# Side-chain swaps in a minibinder against bacterial superoxide dismutase

Superoxide dismutase is an enzyme that protects cells by converting superoxide into oxygen and hydrogen peroxide. The site on this bacterial target was largely helical, with adjoining loops, and mixed aromatic and aliphatic side chains with polar and charged ones.

Target sequence, possibly only part of the enzyme: MSYTLPSLPYAYDALEPHFDKQTMEIHHTKHHQTYVNNANAALESLPEFANLPVEELITKLDQLPADKKTVLRNNAGGHANHSLFWKGLKKRHHPAG

Starting minibinder, 91 residues: MEIELLEKTETKTALNVKFKVKKGDKELEAKLIRDYKEKVFTIYPGGKYVEQPYDDEVNPKLDLLIFLYGFLKRNGLDVDVFDLVEFIMKL

Co-folded model of the target and the binder:
């Protein structure tokens, strides 16, 4: 199983004027995508961890091989943090929730 | 919800921010470090290993917002993103 970039088009202008729409879009489409790609690449050699949801993987960083610990902390952690953040913004635009 | 800045100190190598968040019966005091040399945000409690890299060329304050939201949410504090934005812009 591979991680994917969540779709959140309604969030890009949600934090203006503090963060403009272009900044939010770059963080989603470039920064978050990079975390996804790097996490997937690191997990290719770790089949026992590759099927874990990202929020579960980041609770198990101490169980990772030493040479994968930092790359997954940074990149799976980045993916997890960004995914959680976009969900928080999306919920504010869906009052029926 | 209340976010209170307790201390802010900045050196050539780091920004150190101590703050308290209250929501309902839940309260958390935390220390955030922005390490200018390693280009990483670190936060306590949770140890110094709770951290997130950032890139000065992309928008470090947005990375900080994302980092703080995730930290607080995982510690049971479902805070308003806009209150965090206002806190971060004052740092």
């Amino acid at each position: 199983m591979s991680y994917t970039l969540p779709s959140l088009p309604y969030a890009y202008d949600a934090l203006e004027p503090h963060f403009d729409k272009q900044t939010m879009e770059i963080h989603h489409t470039k920064h978050h995508q990079t975390y996804v790609n790097n996490a997937n690449a690191a997990l290719e050699s770790l089949p026992e961890f590759a099927n874990l949801p990202v929020e579960e993987l980041i609770t198990k960083l101490d169980q990772l091989p030493a040479d994968k610990k930092t790359v997954l902390r940074n990149n799976a952690g980045g993916h997890a943090n960004h995914s959680l953040f976009w969900k928080g913004l999306k919920k504010r635009h869906h009052p029926a929730g | 919800m209340e976010i209170e800045l307790l201390e802010k100190t900045e050196t050539k190598t780091a920004l150190n921010v101590k703050f308290k968040v209250k929501k309902g019966d839940k309260e958390l005091e935390a220390k955030l470090i922005r390490d200018y040399k390693e280009k990483v945000f670190t936060i306590y409690p949770g140890g110094k290993y709770v951290e997130q890299p950032y890139d000065d060329e992309v928008n470090p304050k947005l990375d900080l917002l994302i980092f703080l939201y995730g930290f607080l949410k995982r510690n049971g504090l479902d805070v308003d993103v806009f209150d965090l934005v206002e806190f971060i812009m004052k740092l």

All structures and outcomes here were predicted by a structural model and, though plausible, remain unverified by experiment.

The binder met the target through two helices, a strand and nearby loops. Each variant was made from the best design so far. Swaps always refer to binder residues, and the partners they touch belong to the target.

## Variant 1: V81I

Binder V81, in the second helix, rested against target F85 and L89. Swapping it for isoleucine left predicted binding about the same, and the starting design was retained. I81 kept both partners and also reached target G88, suggesting that there was room for another methyl group but little to gain from it.

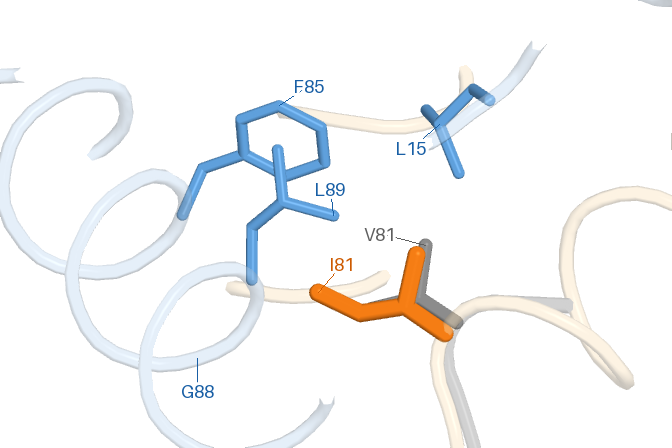
V81I beside target F85, G88 and L89, with the old side chain gray, the new one orange and target residues blue. These views use one predicted model apiece and draw its polar contacts as dashes; the text follows the consensus of the predictions, so the two can differ.

## Variant 2: D55P, L62G, I66R, Y69F

In the binder's first helix, L62 touched target F19, M24 and H27; I66 touched N81, H82 and F85; and Y69 touched L84, F85 and G88. Loop residue D55 had no steady partner. The four swaps were predicted to diminish binding sharply and were discarded. The model could no longer place the binder with confidence. Removing a leucine and putting a charge near hydrophobic residues were plausible causes, though neither was tested alone.

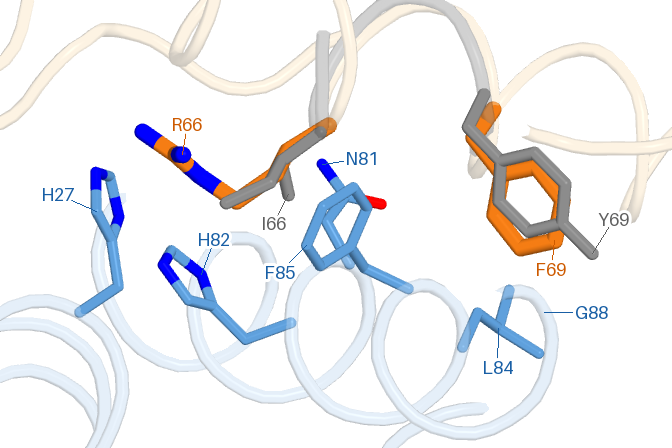
I66R and Y69F with target N81, H82, L84 and F85.

## Variant 3: N59E

This swap put a negative charge on a binder loop, where N59 lay against target F19 and T23. By the model, binding was about as likely as before, so the swap was not kept. E59 held the same partners, while binder V58 gained a backbone hydrogen bond to target H27. The packing apparently did not require an amide.

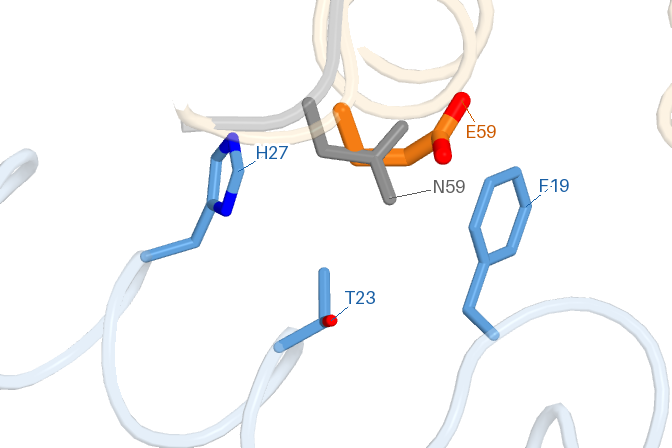
N59E near target F19, T23 and H27.

## Variant 4: Q52Y, V58N, R74N, V81M

Binder Q52 and R74 both hydrogen-bonded to target N81, and R74 also formed a salt bridge with E55 and touched L84. Binder V58 lay against H27 and H31, and V81 against F85 and L89. The modelled interface deteriorated, and the swaps were dropped. Both hydrogen bonds and the salt bridge disappeared, N58 found no steady partner, and M81 traded target L89 for G88. The lost polar links probably contributed.

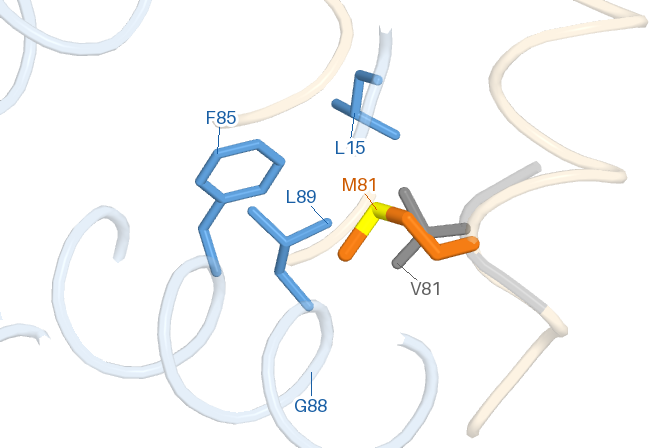
V81M with target F85, G88 and L89.

## Variant 5: P53G, V58Y, I66Q, Y69F

Binder P53 touched target N74, V58 touched H27 and H31, and I66 and Y69 flanked target F85. By the model, this variant was far less likely to bind, and it was set aside. G53 lost contact, and neighbouring Q52 lost its hydrogen bond to target N81. Y58 met I26 and H31, Q66 hydrogen-bonded to H82, and F69 kept the tyrosine's partners. A loosened strand or a more polar helix face may have outweighed the new bonds.

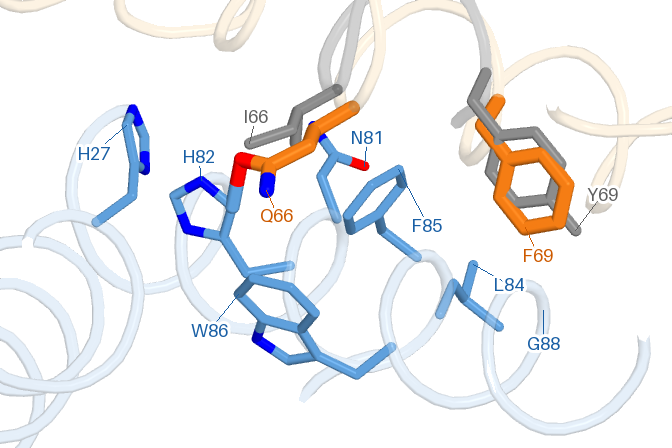
I66Q and Y69F beside target H82, L84, F85 and G88.

## Variant 6: E51L, F67D, G70L, R74E

Binder E51 and R74 formed salt bridges with target R73 and E55, respectively. F67 and G70 grazed target N81, and G70 also grazed L84. Predicted binding fell steeply, so none of the swaps was kept. No reliable bound arrangement emerged. Removing one salt bridge and turning the other into a pair of like charges could explain this, although the other two swaps may have contributed.

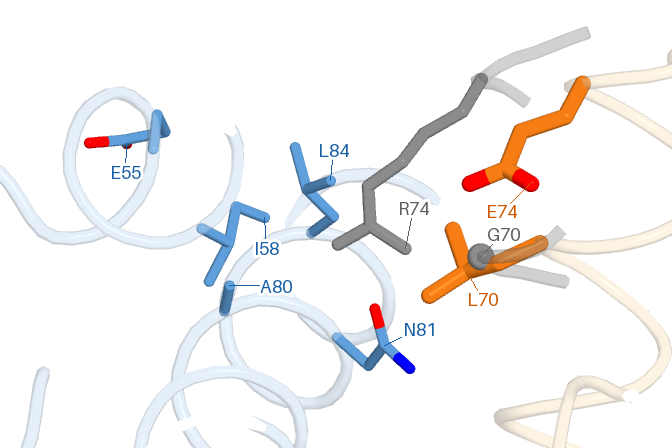
R74E and G70L with target E55, N81 and L84.

## Variant 7: G70R

Here a long, positive side chain replaced binder G70, which had only brushed target N81 and L84. The swap was predicted to diminish binding and was rejected. R70 formed a salt bridge with target E55, hydrogen-bonded to N81 and touched L84, but binder R74 lost its hold on the latter two. The new arginine seemed to compete with the existing one, showing why gained contacts must be weighed against displaced ones.

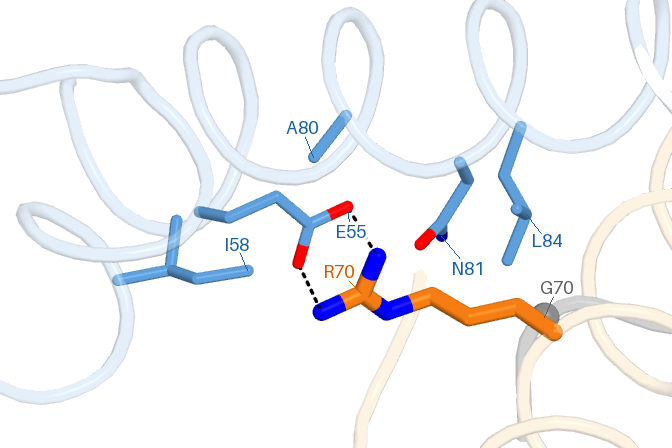
G70R near target E55, N81 and L84.

## Variant 8: Q52F, L62I, I66M, M89E

Binder Q52 hydrogen-bonded to target N81, L62 and I66 lay along the surface around F19 and F85, and M89 touched H18 and F19. With these swaps the modelled interface deteriorated, leaving the starting design in place. I62 added target T23, and M66 reached H27 and W86 while leaving N81. However, F52 touched N74 with no hydrogen bond to N81, and E89 only skimmed its old partners. Losses at the edges may have outweighed any central gain.

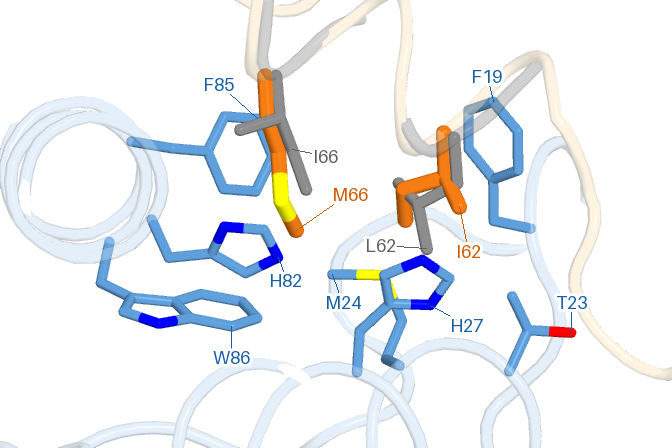
L62I and I66M among target F19, H27, F85 and W86.

## Variant 9: K73E

Binder K73 touched target L84 and sat close to the like charge of target K91. Reversing its charge made no appreciable difference to predicted binding, and the swap was not adopted. E73 still touched L84 but formed no salt bridge. The repulsion had presumably cost little, as is common between flexible lysines.

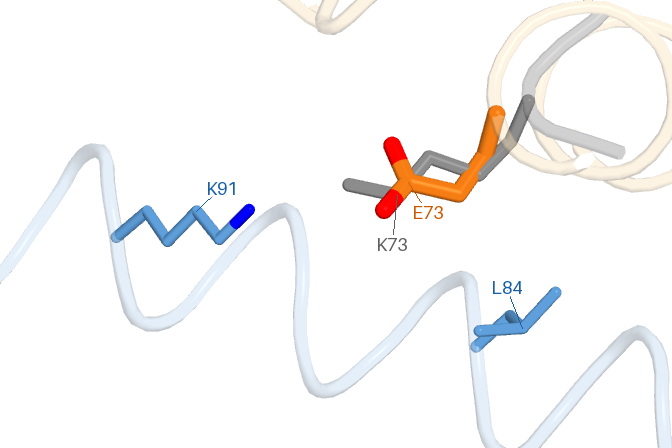
K73E beside target L84 and K91.

## Variant 10: L62F

An aromatic ring replaced binder L62, which touched target F19, M24 and H27. The swap was predicted to boost binding, and this became the best design so far. F62 kept those partners and added target L15, T23, F85 and W86, while binder D55 gained a hydrogen bond to H31. The ring probably filled a hydrophobic pocket that leucine had only partly occupied, outweighing some lost packing along the second helix.

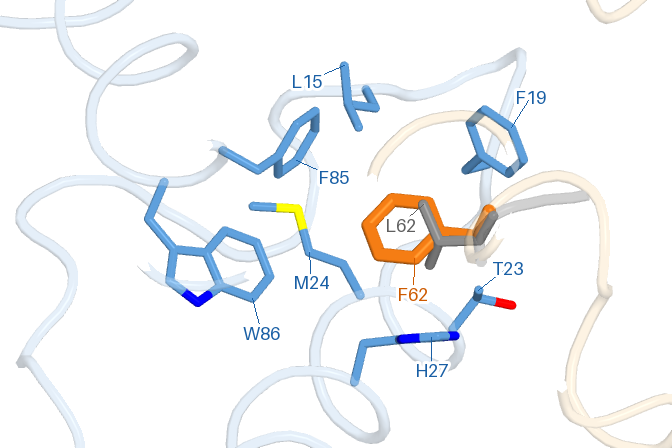
L62F among target L15, F19, H27, F85 and W86.

## Variant 11: Y49F, E51K, K61H, F62N

Binder Y49 leaned on target R73, E51 formed a salt bridge with it, K61 touched F19, and F62 occupied the pocket. The modelled interface deteriorated severely, and the variant was discarded. F49 shifted to target I58 and G77, K51 and H61 had no steady partners, and N62 touched only T23 and H27. A small polar residue in the pocket and a broken salt bridge were both likely liabilities.

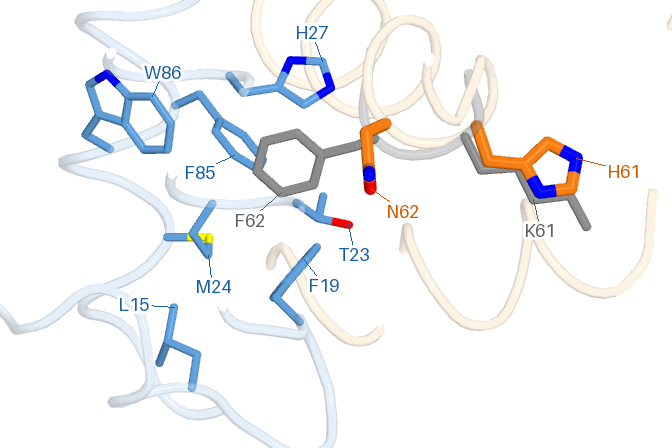
F62N and K61H with target F19, T23, H27 and W86.

## Variant 12: Y69M

Binder Y69 spread across target L84, F85 and G88. Methionine there made the design less likely to bind, by the model, so tyrosine stayed. M69 reached only F85, and binder D78 lost its salt bridge with target K91. A broad ring seemed to cover this patch better than a narrow, flexible chain.

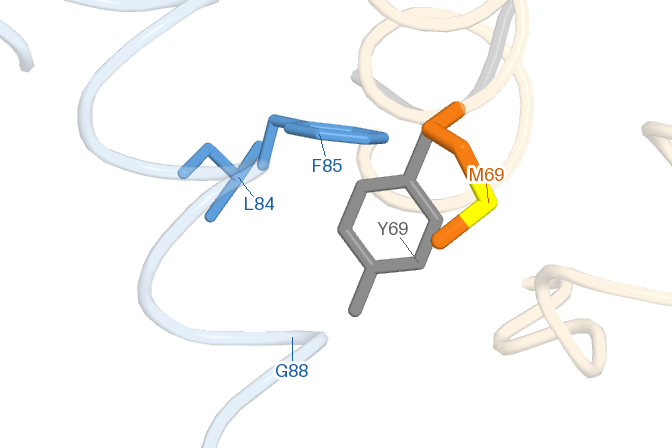
Y69M against target L84, F85 and G88.

## Variant 13: D55R, R74M, D78W, V81L

Binder D55 hydrogen-bonded to target H31, R74 and D78 formed salt bridges with E55 and K91, and V81 touched F85 and L89. Together the swaps were predicted to diminish binding greatly, and all were dropped. The binder's position became too uncertain to assign contacts. Removing three polar anchors at once was a plausible cause.

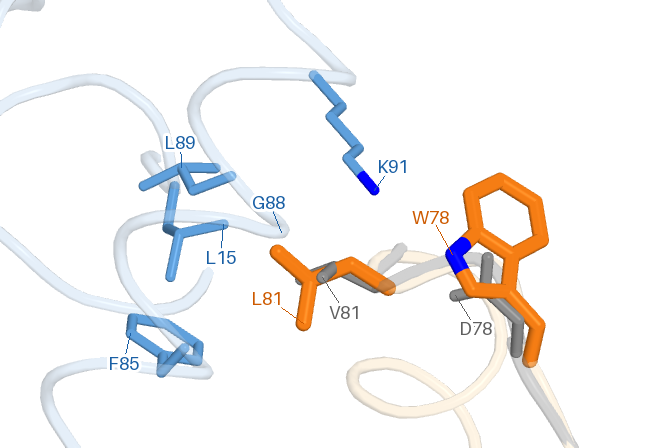
V81L and D78W near target F85, L89 and K91.

## Variant 14: V58D

Binder V58, which now lay against target I26 and H31, was swapped for aspartate. The modelled interface improved, and V58D joined L62F in the best design so far. D58 kept that packing and added a salt bridge with target K30, a hydrogen bond to H31 and a backbone hydrogen bond to H27. Binder D55 gave up its own bond to H31. A short acidic side chain apparently suited this rim of lysine and histidines.

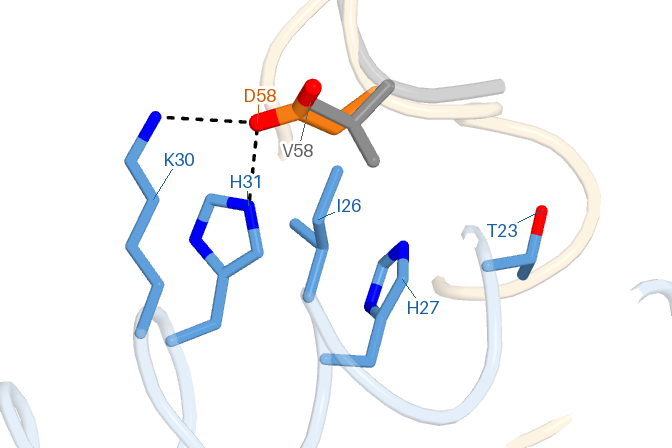
V58D beside target I26, H27, K30 and H31.

## Variant 15: G70A, D80E, F82Y, M89Q

Binder G70 grazed target L84, D80 formed a salt bridge with R92, F82 touched H18, F19 and R92, and M89 now lacked a steady partner. By the model, this variant was more likely to bind, and all four swaps were carried forward.

A70 settled against target N81, and E80 preserved the salt bridge. Y82 hydrogen-bonded to the backbone of target A14 while touching L15 and R92, and Q89 bonded to the backbone of H18 while touching F19. Reaching these backbone groups may have helped, but no swap could be credited alone.

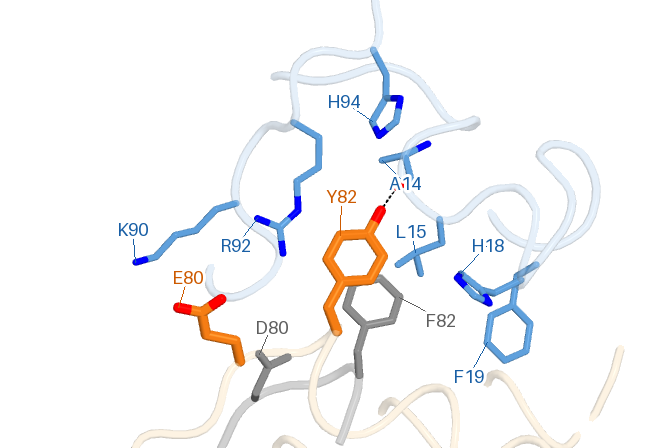
F82Y and D80E with target A14, L15, H18 and R92.

## Variant 16: D55E, L65V, F67D, Y82N

Binder D55 touched target H31, L65 touched F19 and F85, F67 brushed N81, and Y82 bonded to the A14 backbone. The model predicted a large loss of binding, so the swaps were rejected. Binder E55 had no steady partner, V65 kept the leucine's partners, and D67 hydrogen-bonded to target N81. N82 merely grazed L15, and binder K48 and Y49 lost contacts elsewhere. Asparagine was perhaps too short to stand in for tyrosine.

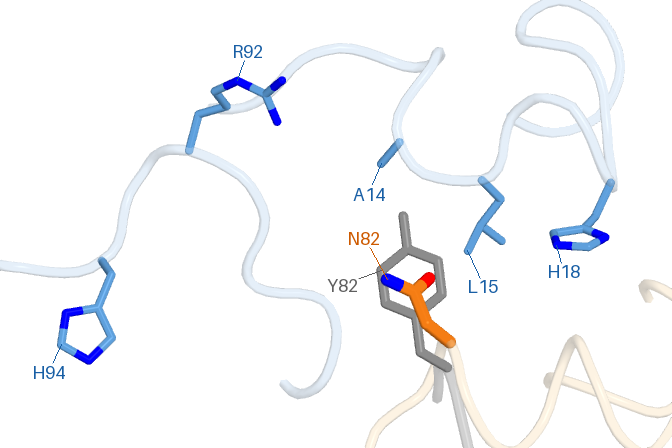
Y82N near target A14, L15 and R92.

## Variant 17: D58N, D63N, I66F, Y82W

Binder D58 held the rim around target K30, D63 hydrogen-bonded to H27, I66 touched N81, H82 and F85, and Y82 bonded to the A14 backbone. The modelled interface deteriorated markedly, and nothing was kept. N58 lost all steady contact, while N63 retained its hydrogen bond. F66 left target N81 for H27 and W86, and W82 packed broadly without the backbone bond. Added bulk apparently could not make up for the lost polar interactions.

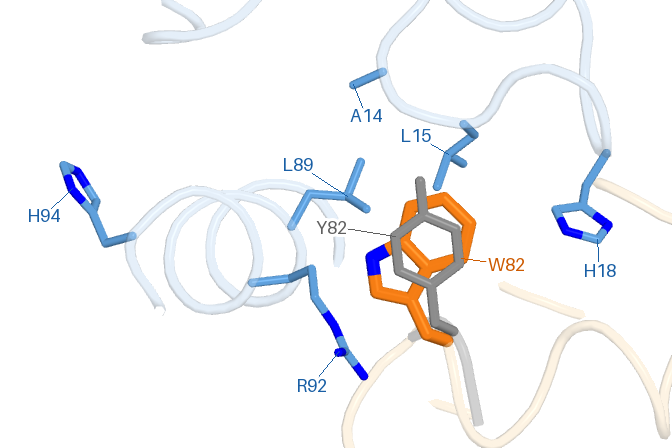
Y82W beside target A14, L15, H18 and R92.

## Variant 18: F62Y

This swap added a hydroxyl to binder F62, in the pocket lined by target L15, F19, M24, F85 and W86. It was predicted to diminish binding, and phenylalanine remained. Y62 kept most partners but lost W86, and binder D58 lost its salt bridge with K30. The hydroxyl probably fitted poorly among these nonpolar groups and shifted the binder.

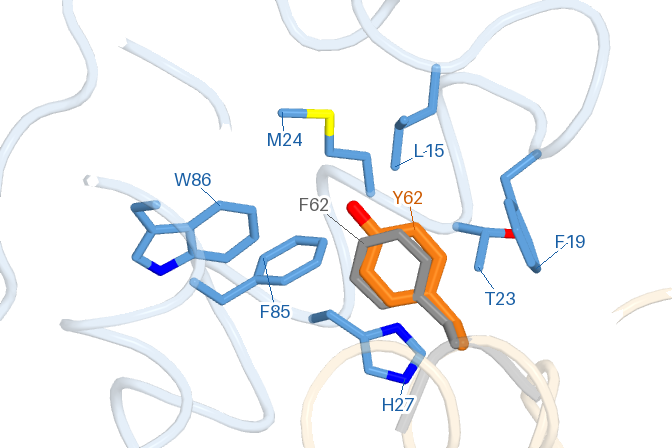
F62Y among target F19, M24, F85 and W86.

## Variant 19: D58K

Lysine replaced binder D58, which paired with target K30, touched I26 and hydrogen-bonded to H27 and H31. Binding became less likely, by the model, and the swap was dropped. K58 kept the backbone bond to H27 and still touched H31, but lost the other interactions. Placing a positive charge beside target K30 was the likely problem.

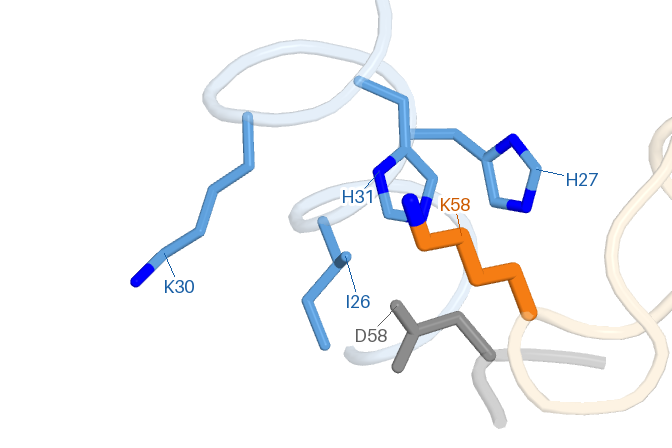
D58K with target I26, H27, K30 and H31.

## The resulting design

The best design overall was variant 15, carrying V58D, L62F, G70A, D80E, F82Y and M89Q. By the model, it was far more likely to bind than the starting design, and its interface was predicted with confidence.

Final sequence: MEIELLEKTETKTALNVKFKVKKGDKELEAKLIRDYKEKVFTIYPGGKYVEQPYDDEDNPKFDLLIFLYAFLKRNGLDVEVYDLVEFIQKL

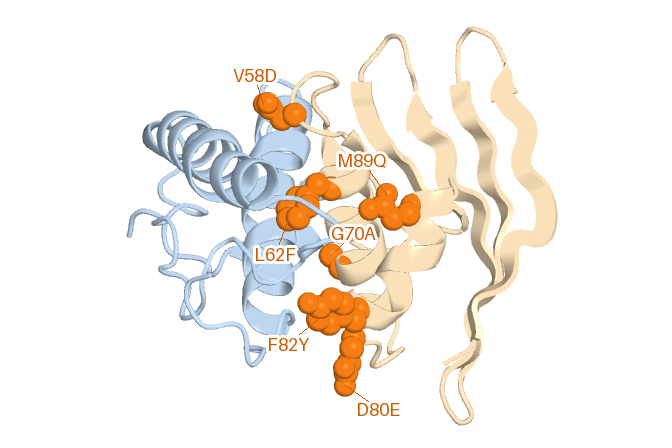
The whole final complex, with the target pale blue, the binder pale orange and side chains that differ from the start as orange spheres.

## What this target wants from a binder

The predictions favored a hydrophobic centre on the binder's first helix. Phenylalanine at position 62 suited the pocket around target F19, F85 and W86 better than leucine or tyrosine. Binder L65 and I66 continued that face, and tyrosine at 69 was preferred to methionine over target L84, F85 and G88.

Around this centre, the predictions favored matched polar partners, most clearly aspartate at binder position 58 facing target K30 and H31. Binder Q52 and R74 engaged target N81, with R74 also pairing with E55, although neither was changed alone. Alanine at 70, glutamate at 80, and the hydrogen-bond donors tyrosine at 82 and glutamine at 89 were favored as a group. The single swaps at 59, 73 and 81 mattered little.

By the model, the things to avoid were polar groups at binder position 62, a positive charge at 58, loss of the ring at 69, a long side chain at 70 that competes with R74, and the removal of several polar anchors at once.